# Side-chain replacements in a minibinder against FabG

The starting design was a 66-residue minibinder that met its target with a helix and a strand. The target was FabG, the 3-oxoacyl-[acyl-carrier-protein] reductase of Microbacterium sp. SA39.

Target sequence: MVACATDAFGDVDILINNAGMTAVSDSAASLNRGGGFLGHWHASLDRNLTTTFLMTRAVAGPMESSGYGRIVNVSSVSGPVAAYPGDTAYHAAKAGIVGLTRSMAIDLAAAGVTVNAVAPGWIDTASASERERRMGKAAPVGRSGTAAEVAYVIAFLAGEGASYISGQLITIDGANSIAEERGR

Starting binder sequence: PTNKQPAREADELLRMVFTLLTGKEPTVETTRTEEGYILVAYDPEDPSFIIELNLVVNPKNDPDDQ

This is the structural model for those sequences.
């Protein structure tokens, strides 16, 4: 069954690459904190960046053959736009998704395939901690975003009408990353 | 068990995207992978349109890893 699910890559119209967060409190992959830091660095890049590349590569050929495809990479505000202390490899990987997005967008453009990224800020999910919810309230919009607000942007980018948008990073953060005044 | 929370959140996101694009409720098949999960959404009455979501779960955010 897993092989059959993998074989369905040939019929995939839309790929969403949703790389998860690294452990925020674990600074082992951060700048020279503790032993094994290169292993944690590579593991974080493999989890967050390499998997996005491999999955995109797996669907690209079939999408080119069909003449249609939409790839939406979920990056983050953290890395390409802003940063918080620690998680250096995570920040690097998420920023690297932007370069991957641009490169694949160019390579696939003539085939009717678009490749874009979204950069969510603080999103209020069932797994969000109290600290994360407080950080969302500090955004200029005064609240965290919702999963539905992220879904709307992904659906827009993945729709047939978004055929002239490719290689882009769209920040979904309630203006938080561009604010000159920090916190309230 | 709470150890599948990231996959449930990805499932909800994928369902919302599918419904926004098609107006239909999808069937979603979820497969565990070494790095996380692959979720595939389709309409069982017309399976020609497929959305795949690749979810990578970091160890501390994966409920199975606790």
């Amino acid at each position: 069954m897993v092989a059959c699910a993998t074989d369905a890559f040939g019929d995939v119209d839309i790929l969403i690459n949703n790389a998860g967060m690294t452990a925020v409190s674990d600074s082992a992959a951060s700048l020279n904190r503790g032993g094994g830091f290169l292993g944690h660095w590579h593991a974080s890049l493999d989890r967050n960046l390499t998997t996005t590349f491999l999955m995109t590569r797996a669907v690209a050929g079939p999408m080119e053959s069909s003449g249609y495809g939409r790839i939406v990479n979920v990056s983050s505000v953290s890395g390409p736009v802003a940063a918080y202390p620690g998680d250096t490899a995570y920040h690097a990987a998420k920023a690297g998704i932007v370069g991957l997005t641009r490169s694949m967008a160019i390579d696939l453009a003539a085939a009717g395939v678009t490749v874009n990224a979204v950069a969510p800020g603080w999103i209020d999910t069932a797994s969000a901690s109290e600290r994360e919810r407080r950080m969302g309230k500090a955004a200029p919009v005064g609240r965290s975003g919702t999963a539905a607000e992220v879904a709307y942007v992904i659906a827009f980018l993945a729709g047939e009408g978004a055929s002239y948008i490719s290689g882009q990073l769209i920040t979904i953060d309630g203006a938080n990353s561009i604010a000159e005044e920090r916190g309230r | 068990p709470t150890n599948k929370q990231p996959a449930r959140e990805a499932d909800e996101l994928l369902r919302m995207v599918f419904t926004l694009l098609t107006g239909k409720e999808p069937t979603v098949e979820t497969t565990r992978t070494e790095e996380g999960y692959i979720l595939v959404a389709y309409d069982p009455e017309d399976p020609s349109f497929i959305i795949e979501l690749n979810l990578v779960v970091n160890p501390k955010n994966d409920p199975d890893d606790q």

The binder's third strand paired with a target strand, with backbone hydrogen bonds running from the target's Asp13 to Gly20. Alongside it, the binder's helix laid Leu13, Met16, Val17, Leu20 and Leu21 against an alanine-rich target helix spanning Ala147 to Ala158. The binder's Glu9 hydrogen-bonded to the target's loop at Ala126 and Ser127.

All structures and effects here were computed, with each effect judged from a predicted interface and none measured. Each variant was built on, and compared with, the best design so far. Residues belong to the binder unless identified as the target's.

## Threonine 19 to glycine, isoleucine 50 to proline

With Gly19 and Pro50, the modelled interaction got much weaker. Position 19 had no consistent target contact in either form. Ile50 had rested on the target's Val12 and made backbone hydrogen bonds to its Asp13 and Ile14, all of which proline lost. Proline lacks a backbone NH and suits strand pairing poorly, though glycine may also have loosened the helix.

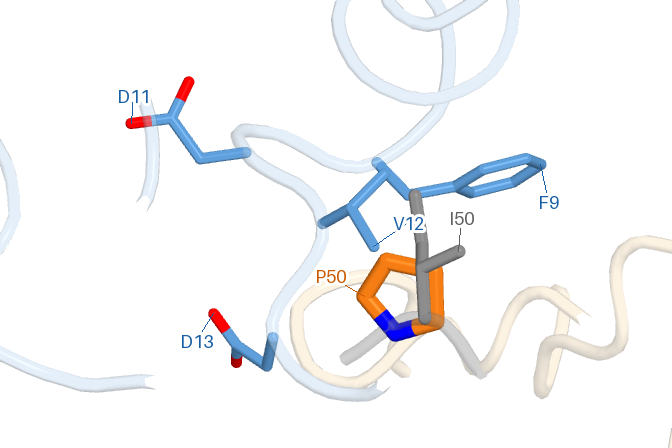
Isoleucine 50 to proline near the target's Val12 and Asp13, with the old side chain gray, the new one orange and target residues blue. Throughout, dashed lines are the polar contacts of just the one model drawn; some don't hold up in repeat predictions, and the text doesn't count them.

## Glutamine 5 to tyrosine, leucine 13 to tyrosine

The two tyrosines were predicted to diminish binding sharply, and the variant could not be placed reliably on the target. Gln5 had only grazed the target, whereas Leu13 had sat against its Ala151 and Ile154. A bulky ring may not have fitted there, but the uncertain pose left this untested.

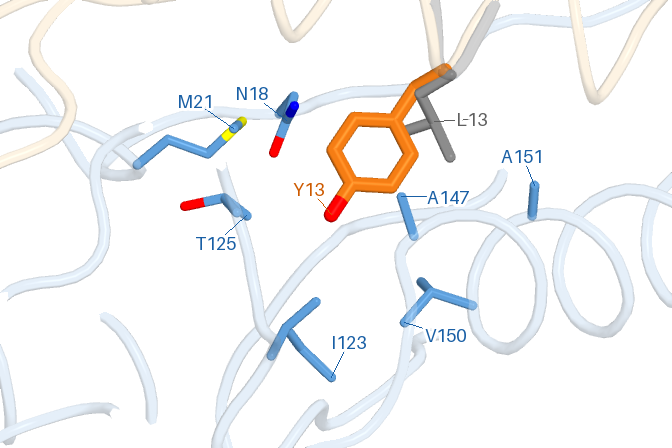
Leucine 13 to tyrosine, with the target's Ala147, Val150 and Ala151.

## Proline 6 to leucine, asparagine 54 to glutamine

Computed binding went up with Leu6 and Gln54. Leucine reached the target's Ala23, where proline had made no lasting contact. Glutamine kept asparagine's strand pairing and its hydrogen bond to the target's Asn17, and the longer side chain added a bond to the backbone of the target's Thr51. Either could have helped, and both were carried forward.

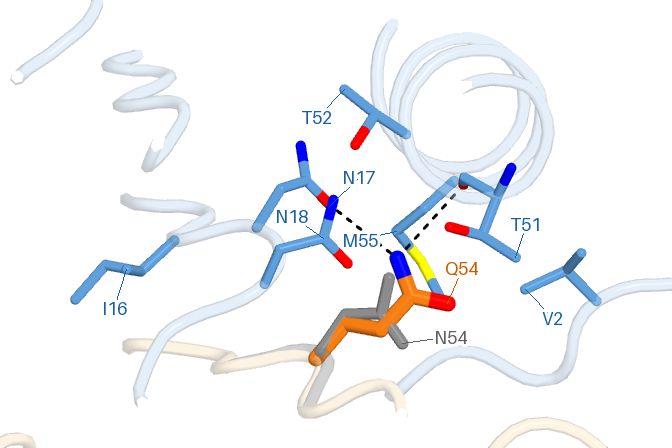
Asparagine 54 to glutamine, with the target's Asn17, Thr51 and Met55.

## Leucine 53 to tryptophan, leucine 55 to tyrosine

The calculation strongly disfavored these aromatic replacements. Trp53 kept leucine's contact with the target's Ile16, and both rings touched the target's Asn18. However, Leu13 lost the target's Ile154 and Val17 lost the target's Ile16, suggesting that extra bulk on the strand displaced the binder's helix.

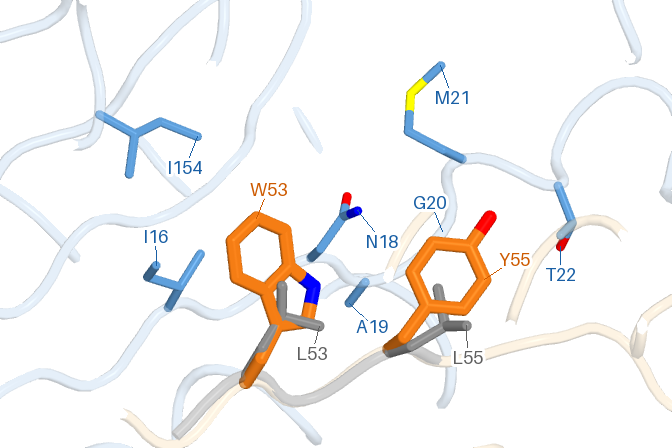
Leucine 53 to tryptophan and leucine 55 to tyrosine, near the target's Ile16 and Asn18.

## Leucine 6 to methionine, glutamate 29 to phenylalanine

Met6 and Phe29 left computed binding about level and were not kept. Methionine gave up leucine's contact with the target's Ala23, while phenylalanine lay against the target's Phe9, as glutamate had. The effects may have been small, or may have cancelled.

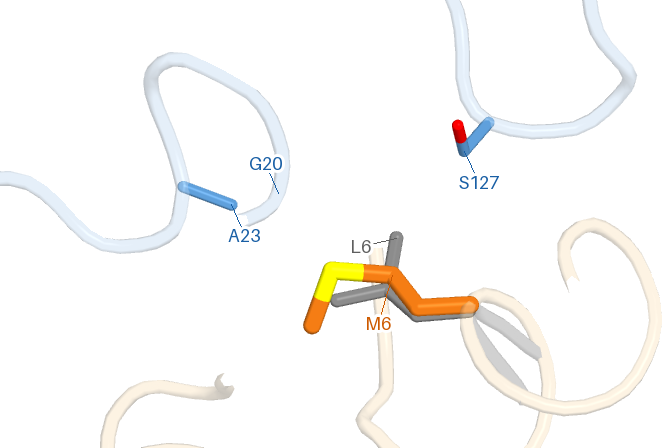
Leucine 6 to methionine, with the target's Ala23 and Ser127.

## Isoleucine 51 to leucine, asparagine 58 to histidine

Together, Leu51 and His58 were expected to hurt badly, and no dependable pose emerged. Ile51 had covered the target's Ile14 and Ile16, and Asn58 had leaned on the target's Arg47. Leucine generally favors strands less than isoleucine does, but there were no reliable new contacts to explain the drop.

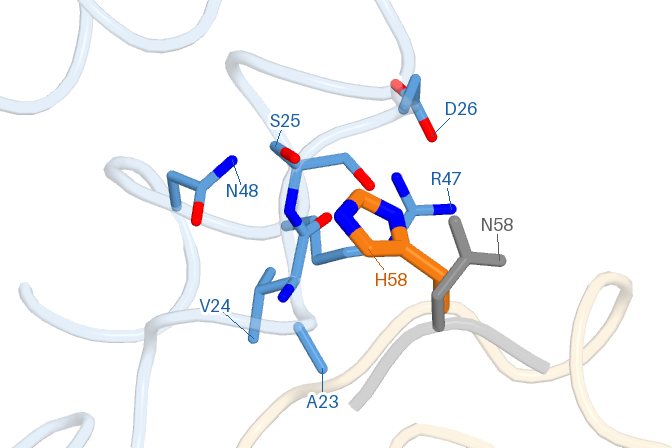
Asparagine 58 to histidine near the target's Arg47, with the variant laid onto the earlier design's pose.

## Glutamate 9 to lysine, glutamate 52 to arginine

Reversing both charges made the modelled interaction weaker. Lys9 still hydrogen-bonded to the target's Ser127 but lost glutamate's bonds to that loop's backbone. Arg52 stayed paired with the target strand and reached the target's Met55, yet lost its Cys4 and Ala5. Positive charge may have suited one or both sites poorly.

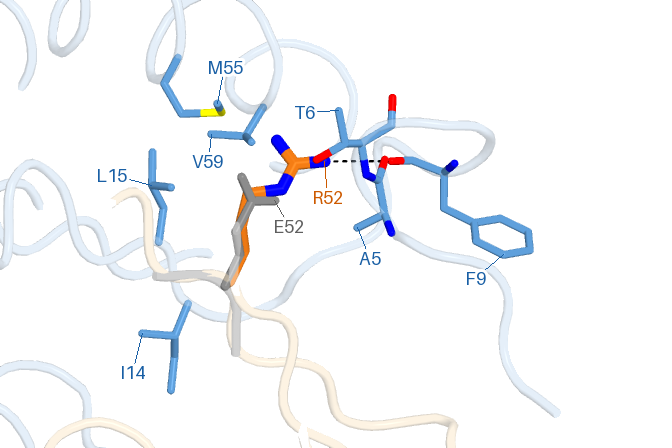
Glutamate 52 to arginine, with the target's Ala5, Leu15 and Met55.

## Serine 48 to threonine, leucine 53 to phenylalanine

This pair of replacements was predicted to diminish binding. Position 48 only brushed the target's Asp13 before and after. Phe53 added a contact with the target's Asn18, but Leu13 and Val17 lost the same contacts as in the tryptophan variant. A ring at 53 again seemed to crowd the helix.

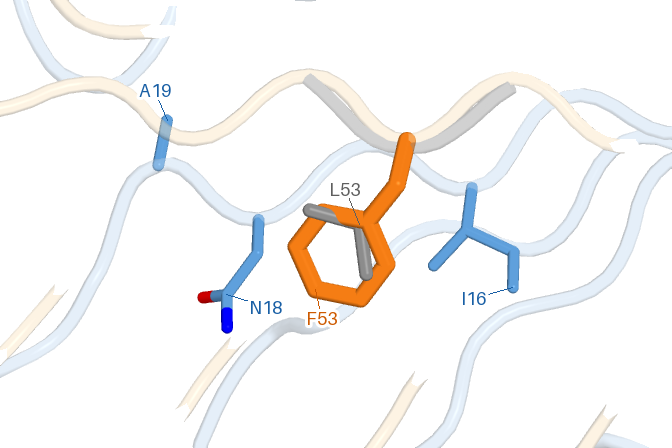
Leucine 53 to phenylalanine, with the target's Ile16, Asn18 and Ala19.

## Glutamate 52 to aspartate, leucine 53 to alanine

Computed binding went down when both side chains were shortened. Asp52 kept the strand pairing and the target's Val12 but no longer reached its Cys4, Ala5 or Leu15. Ala53 hardly met the target's Ile16. The pair probably left this nonpolar surface underfilled.

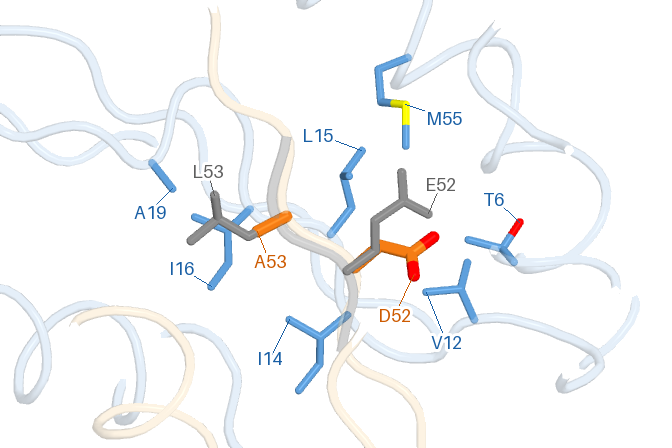
Glutamate 52 to aspartate and leucine 53 to alanine, with the target's Val12, Leu15 and Ile16.

## Leucine 20 to glutamate, isoleucine 50 to histidine

The variant carrying Glu20 and His50 was heavily disfavored by the calculation. Glutamate lost leucine's contact with the target's Ala151 and put a charge beside its Tyr152 and Ala155. Histidine lost the backbone bonds to the target's Asp13 and Ile14. With both helix and strand disturbed, neither replacement could be singled out.

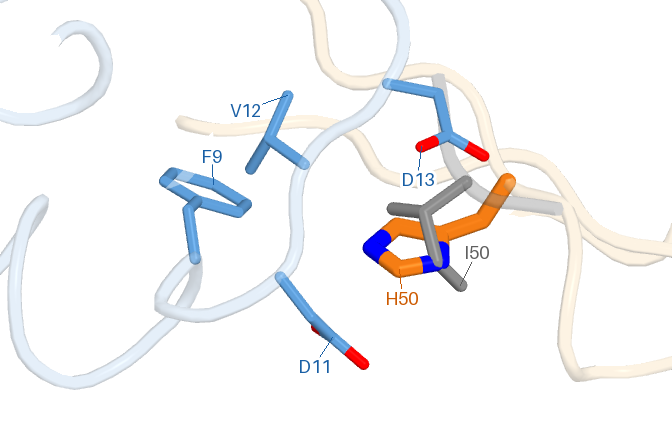
Isoleucine 50 to histidine, with the target's Asp11, Val12 and Asp13.

## Leucine 21 to phenylalanine, leucine 55 to phenylalanine

With both phenylalanines, the modelled interaction became far weaker. Position 21 shifted from the target's Ala155 and Ala158 to its Ala158 and Gly159. Phe55 touched the target's Asn18, where leucine had made no regular contact. The rings may have been too large, though the contacts did not explain so steep a fall.

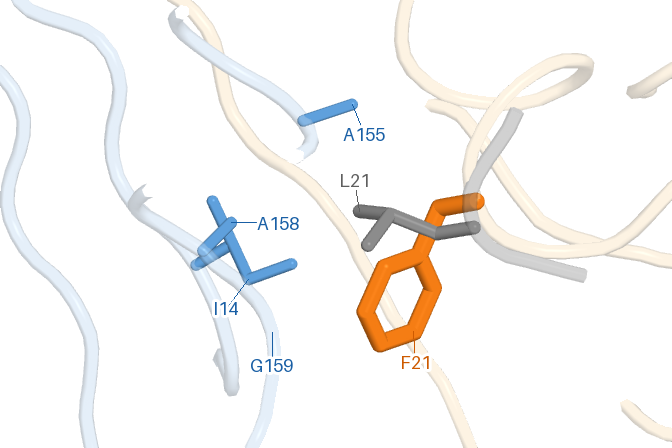
Leucine 21 to phenylalanine, with the target's Ala155, Ala158 and Gly159.

## Leucine 20 to lysine, leucine 53 to isoleucine

Lys20 and Ile53 sent computed binding steeply down. Like glutamate before it, lysine lost the target's Ala151. Ile53 still touched the target's Ile16, although Ile51 no longer did. Both charges at position 20 had now accompanied large drops, suggesting a need for a nonpolar side chain, though neither was tested alone.

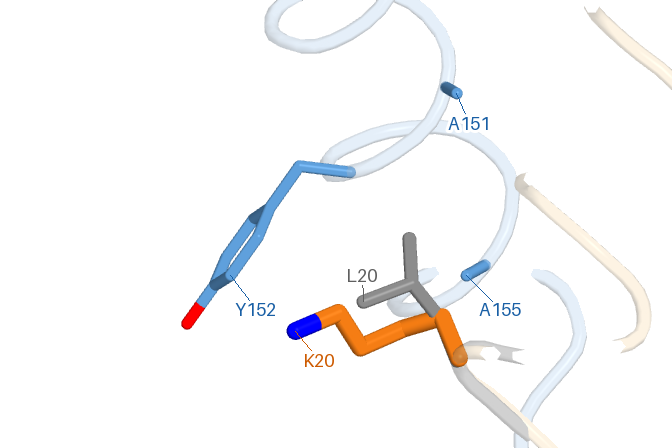
Leucine 20 to lysine, with the target's Ala151, Tyr152 and Ala155.

## Leucine 6 to phenylalanine, leucine 53 to lysine

Combining Phe6 with Lys53 was expected to hurt a great deal. Phenylalanine lost the target's Ala23 and only skimmed its Thr22 and Ser127. Lysine brought a charge against the target's nonpolar Ile16, a plausible cost, and Gln54 lost its bond to the target's Thr51.

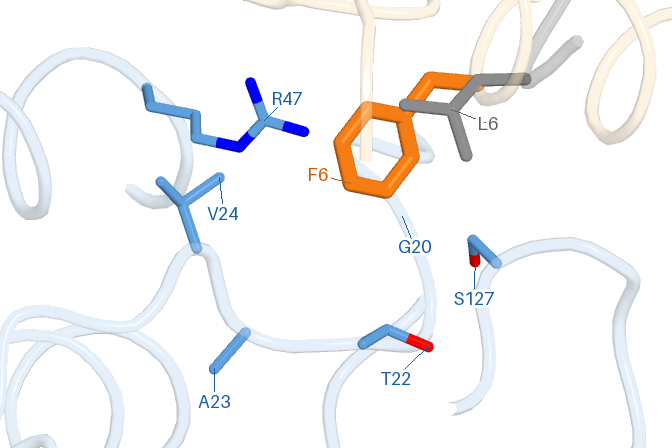
Leucine 6 to phenylalanine, with the target's Thr22, Ala23 and Ser127.

## Leucine 6 to phenylalanine, glutamate 52 to leucine

Phe6 with Leu52 was predicted to boost binding, and both replacements were carried forward. Here the ring settled against the target's Ala23 and Ser127. Leu52 gave up several of glutamate's contacts, including a hydrogen bond to the target's Ala5, but kept the strand pairing and lay against the target's Val12 and Met55. Removing a charge from that greasy patch may have helped. The result also pointed to Lys53 as the likelier cause of the previous drop.

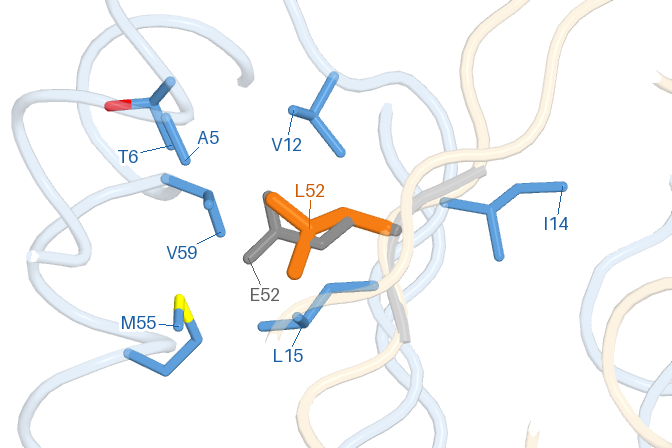
Glutamate 52 to leucine, with the target's Ala5, Val12 and Met55.

## Glutamate 35 to glutamine, isoleucine 38 to methionine

The calculation was largely indifferent to Gln35 and Met38, so neither was kept. Glutamine touched the target's Thr51 just as glutamate had. Methionine lost isoleucine's contacts with the target's Val2, Ala5 and Met55, which suggested that those contributed little.

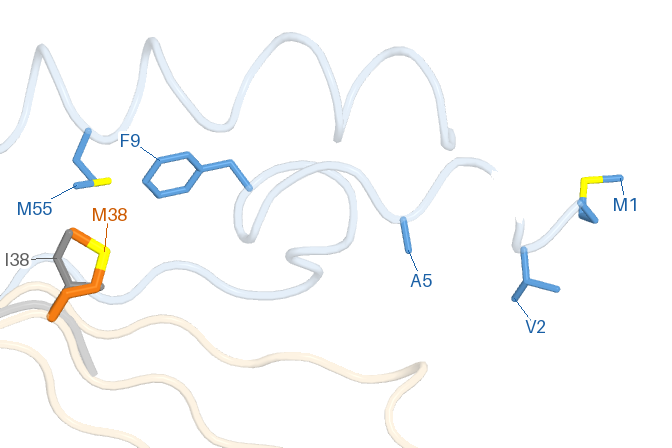
Isoleucine 38 to methionine, with the target's Val2, Ala5 and Met55.

## Valine 17 to methionine, isoleucine 50 to tyrosine

The modelled interaction held about steady with Met17 and Tyr50, leaving the best design so far in place. Methionine met the same target residues as valine. Tyrosine traded the target's Val12 for its Phe9 and Asp11 and, unlike proline or histidine, preserved the backbone bonds. Glu9 lost its hydrogen bonds to the target loop, perhaps offset by new packing along the helix.

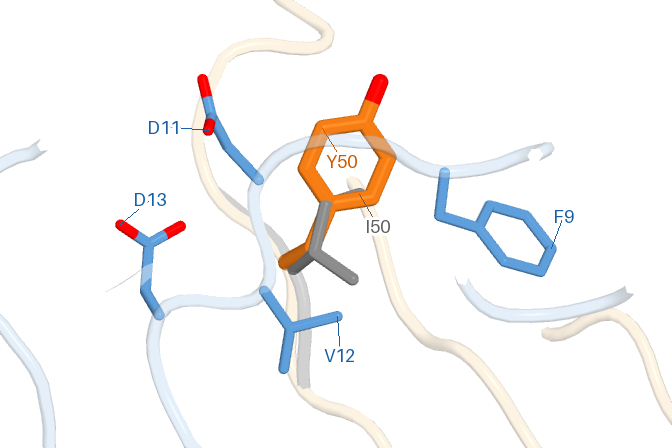
Isoleucine 50 to tyrosine, with the target's Phe9, Asp11 and Val12.

## Leucine 13 to aspartate, valine 56 to glutamine

These polar replacements were disfavored by the calculation. Asp13 let go of the target's Ala151 and Ile154, a nonpolar patch ill suited to a carboxylate. Gln56 kept valine's side-chain contacts with the target's Ala19, Arg47 and Thr51 but lost the backbone bond to its Asn18. Either loss could have mattered.

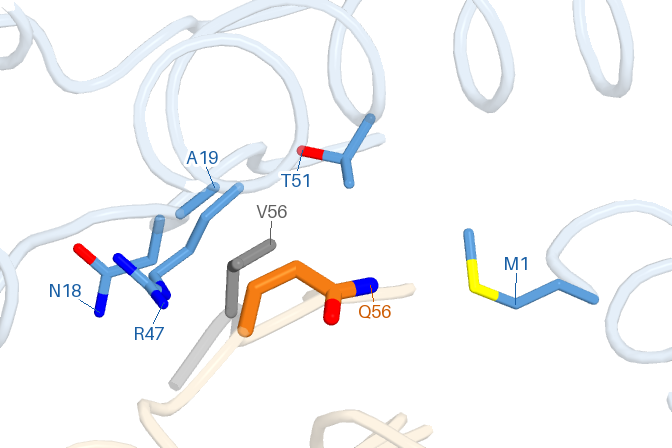
Valine 56 to glutamine, with the target's Asn18, Ala19, Arg47 and Thr51.

## Leucine 52 to valine, leucine 55 to isoleucine

Computed binding scarcely moved with Val52 and Ile55, and they were not adopted. Valine swapped the target's Met55 for its Leu15, and isoleucine gained the target's Ala19. Gln54's bond to the target's Thr51 and Val56's bond to the target's Asn18 disappeared. Both positions appeared to tolerate another modest aliphatic side chain.

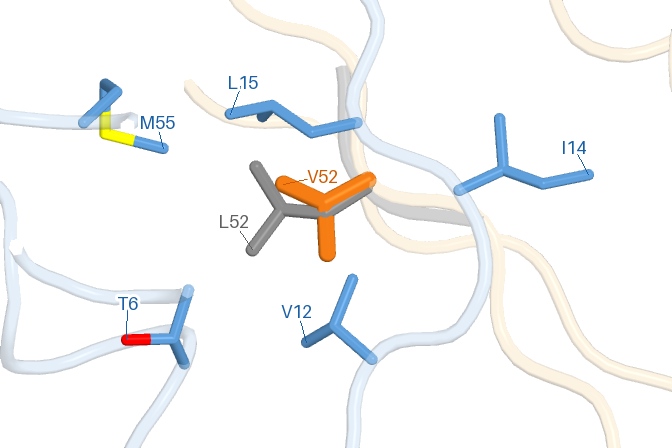
Leucine 52 to valine, with the target's Val12, Leu15 and Met55.

## What the target wants from a binder

The best design overall carried proline 6 to phenylalanine, glutamate 52 to leucine and asparagine 54 to glutamine. Its modelled interaction was much stronger than the starting design's, and its interface was predicted with confidence.

Final binder sequence: PTNKQFAREADELLRMVFTLLTGKEPTVETTRTEEGYILVAYDPEDPSFIILLQLVVNPKNDPDDQ

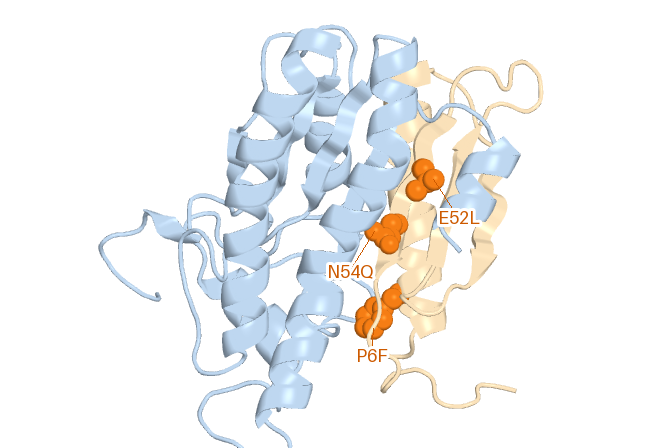
The final complex, with the target pale blue, the binder pale orange and side chains that differ from the start as orange spheres.

Because replacements came in pairs, preferences at single positions remained inferences. Above all, the predictions favored an intact strand from position 50 to 56, paired with the target's Asp13 to Asn18. They favored isoleucine at 50, with tyrosine tolerated, isoleucine at 51, leucine or valine at 52, and valine at 56. Glutamine suited 54, within reach of the target's Asn17 and Thr51. Leucine suited 53, over the target's Ile16, and every variant that replaced it lowered computed binding.

On the helix, the predictions favored leucines at 13, 20 and 21 against the target's alanine-rich face, with valine or methionine at 17. Phe6 and Glu9 served the neighboring target loops at Ala23 and Ser127.

The changes to avoid, by these calculations, were charges at 13, 20 and 53, aromatic rings at 13, 21, 53 and 55, and residues at 50 that broke the strand pairing.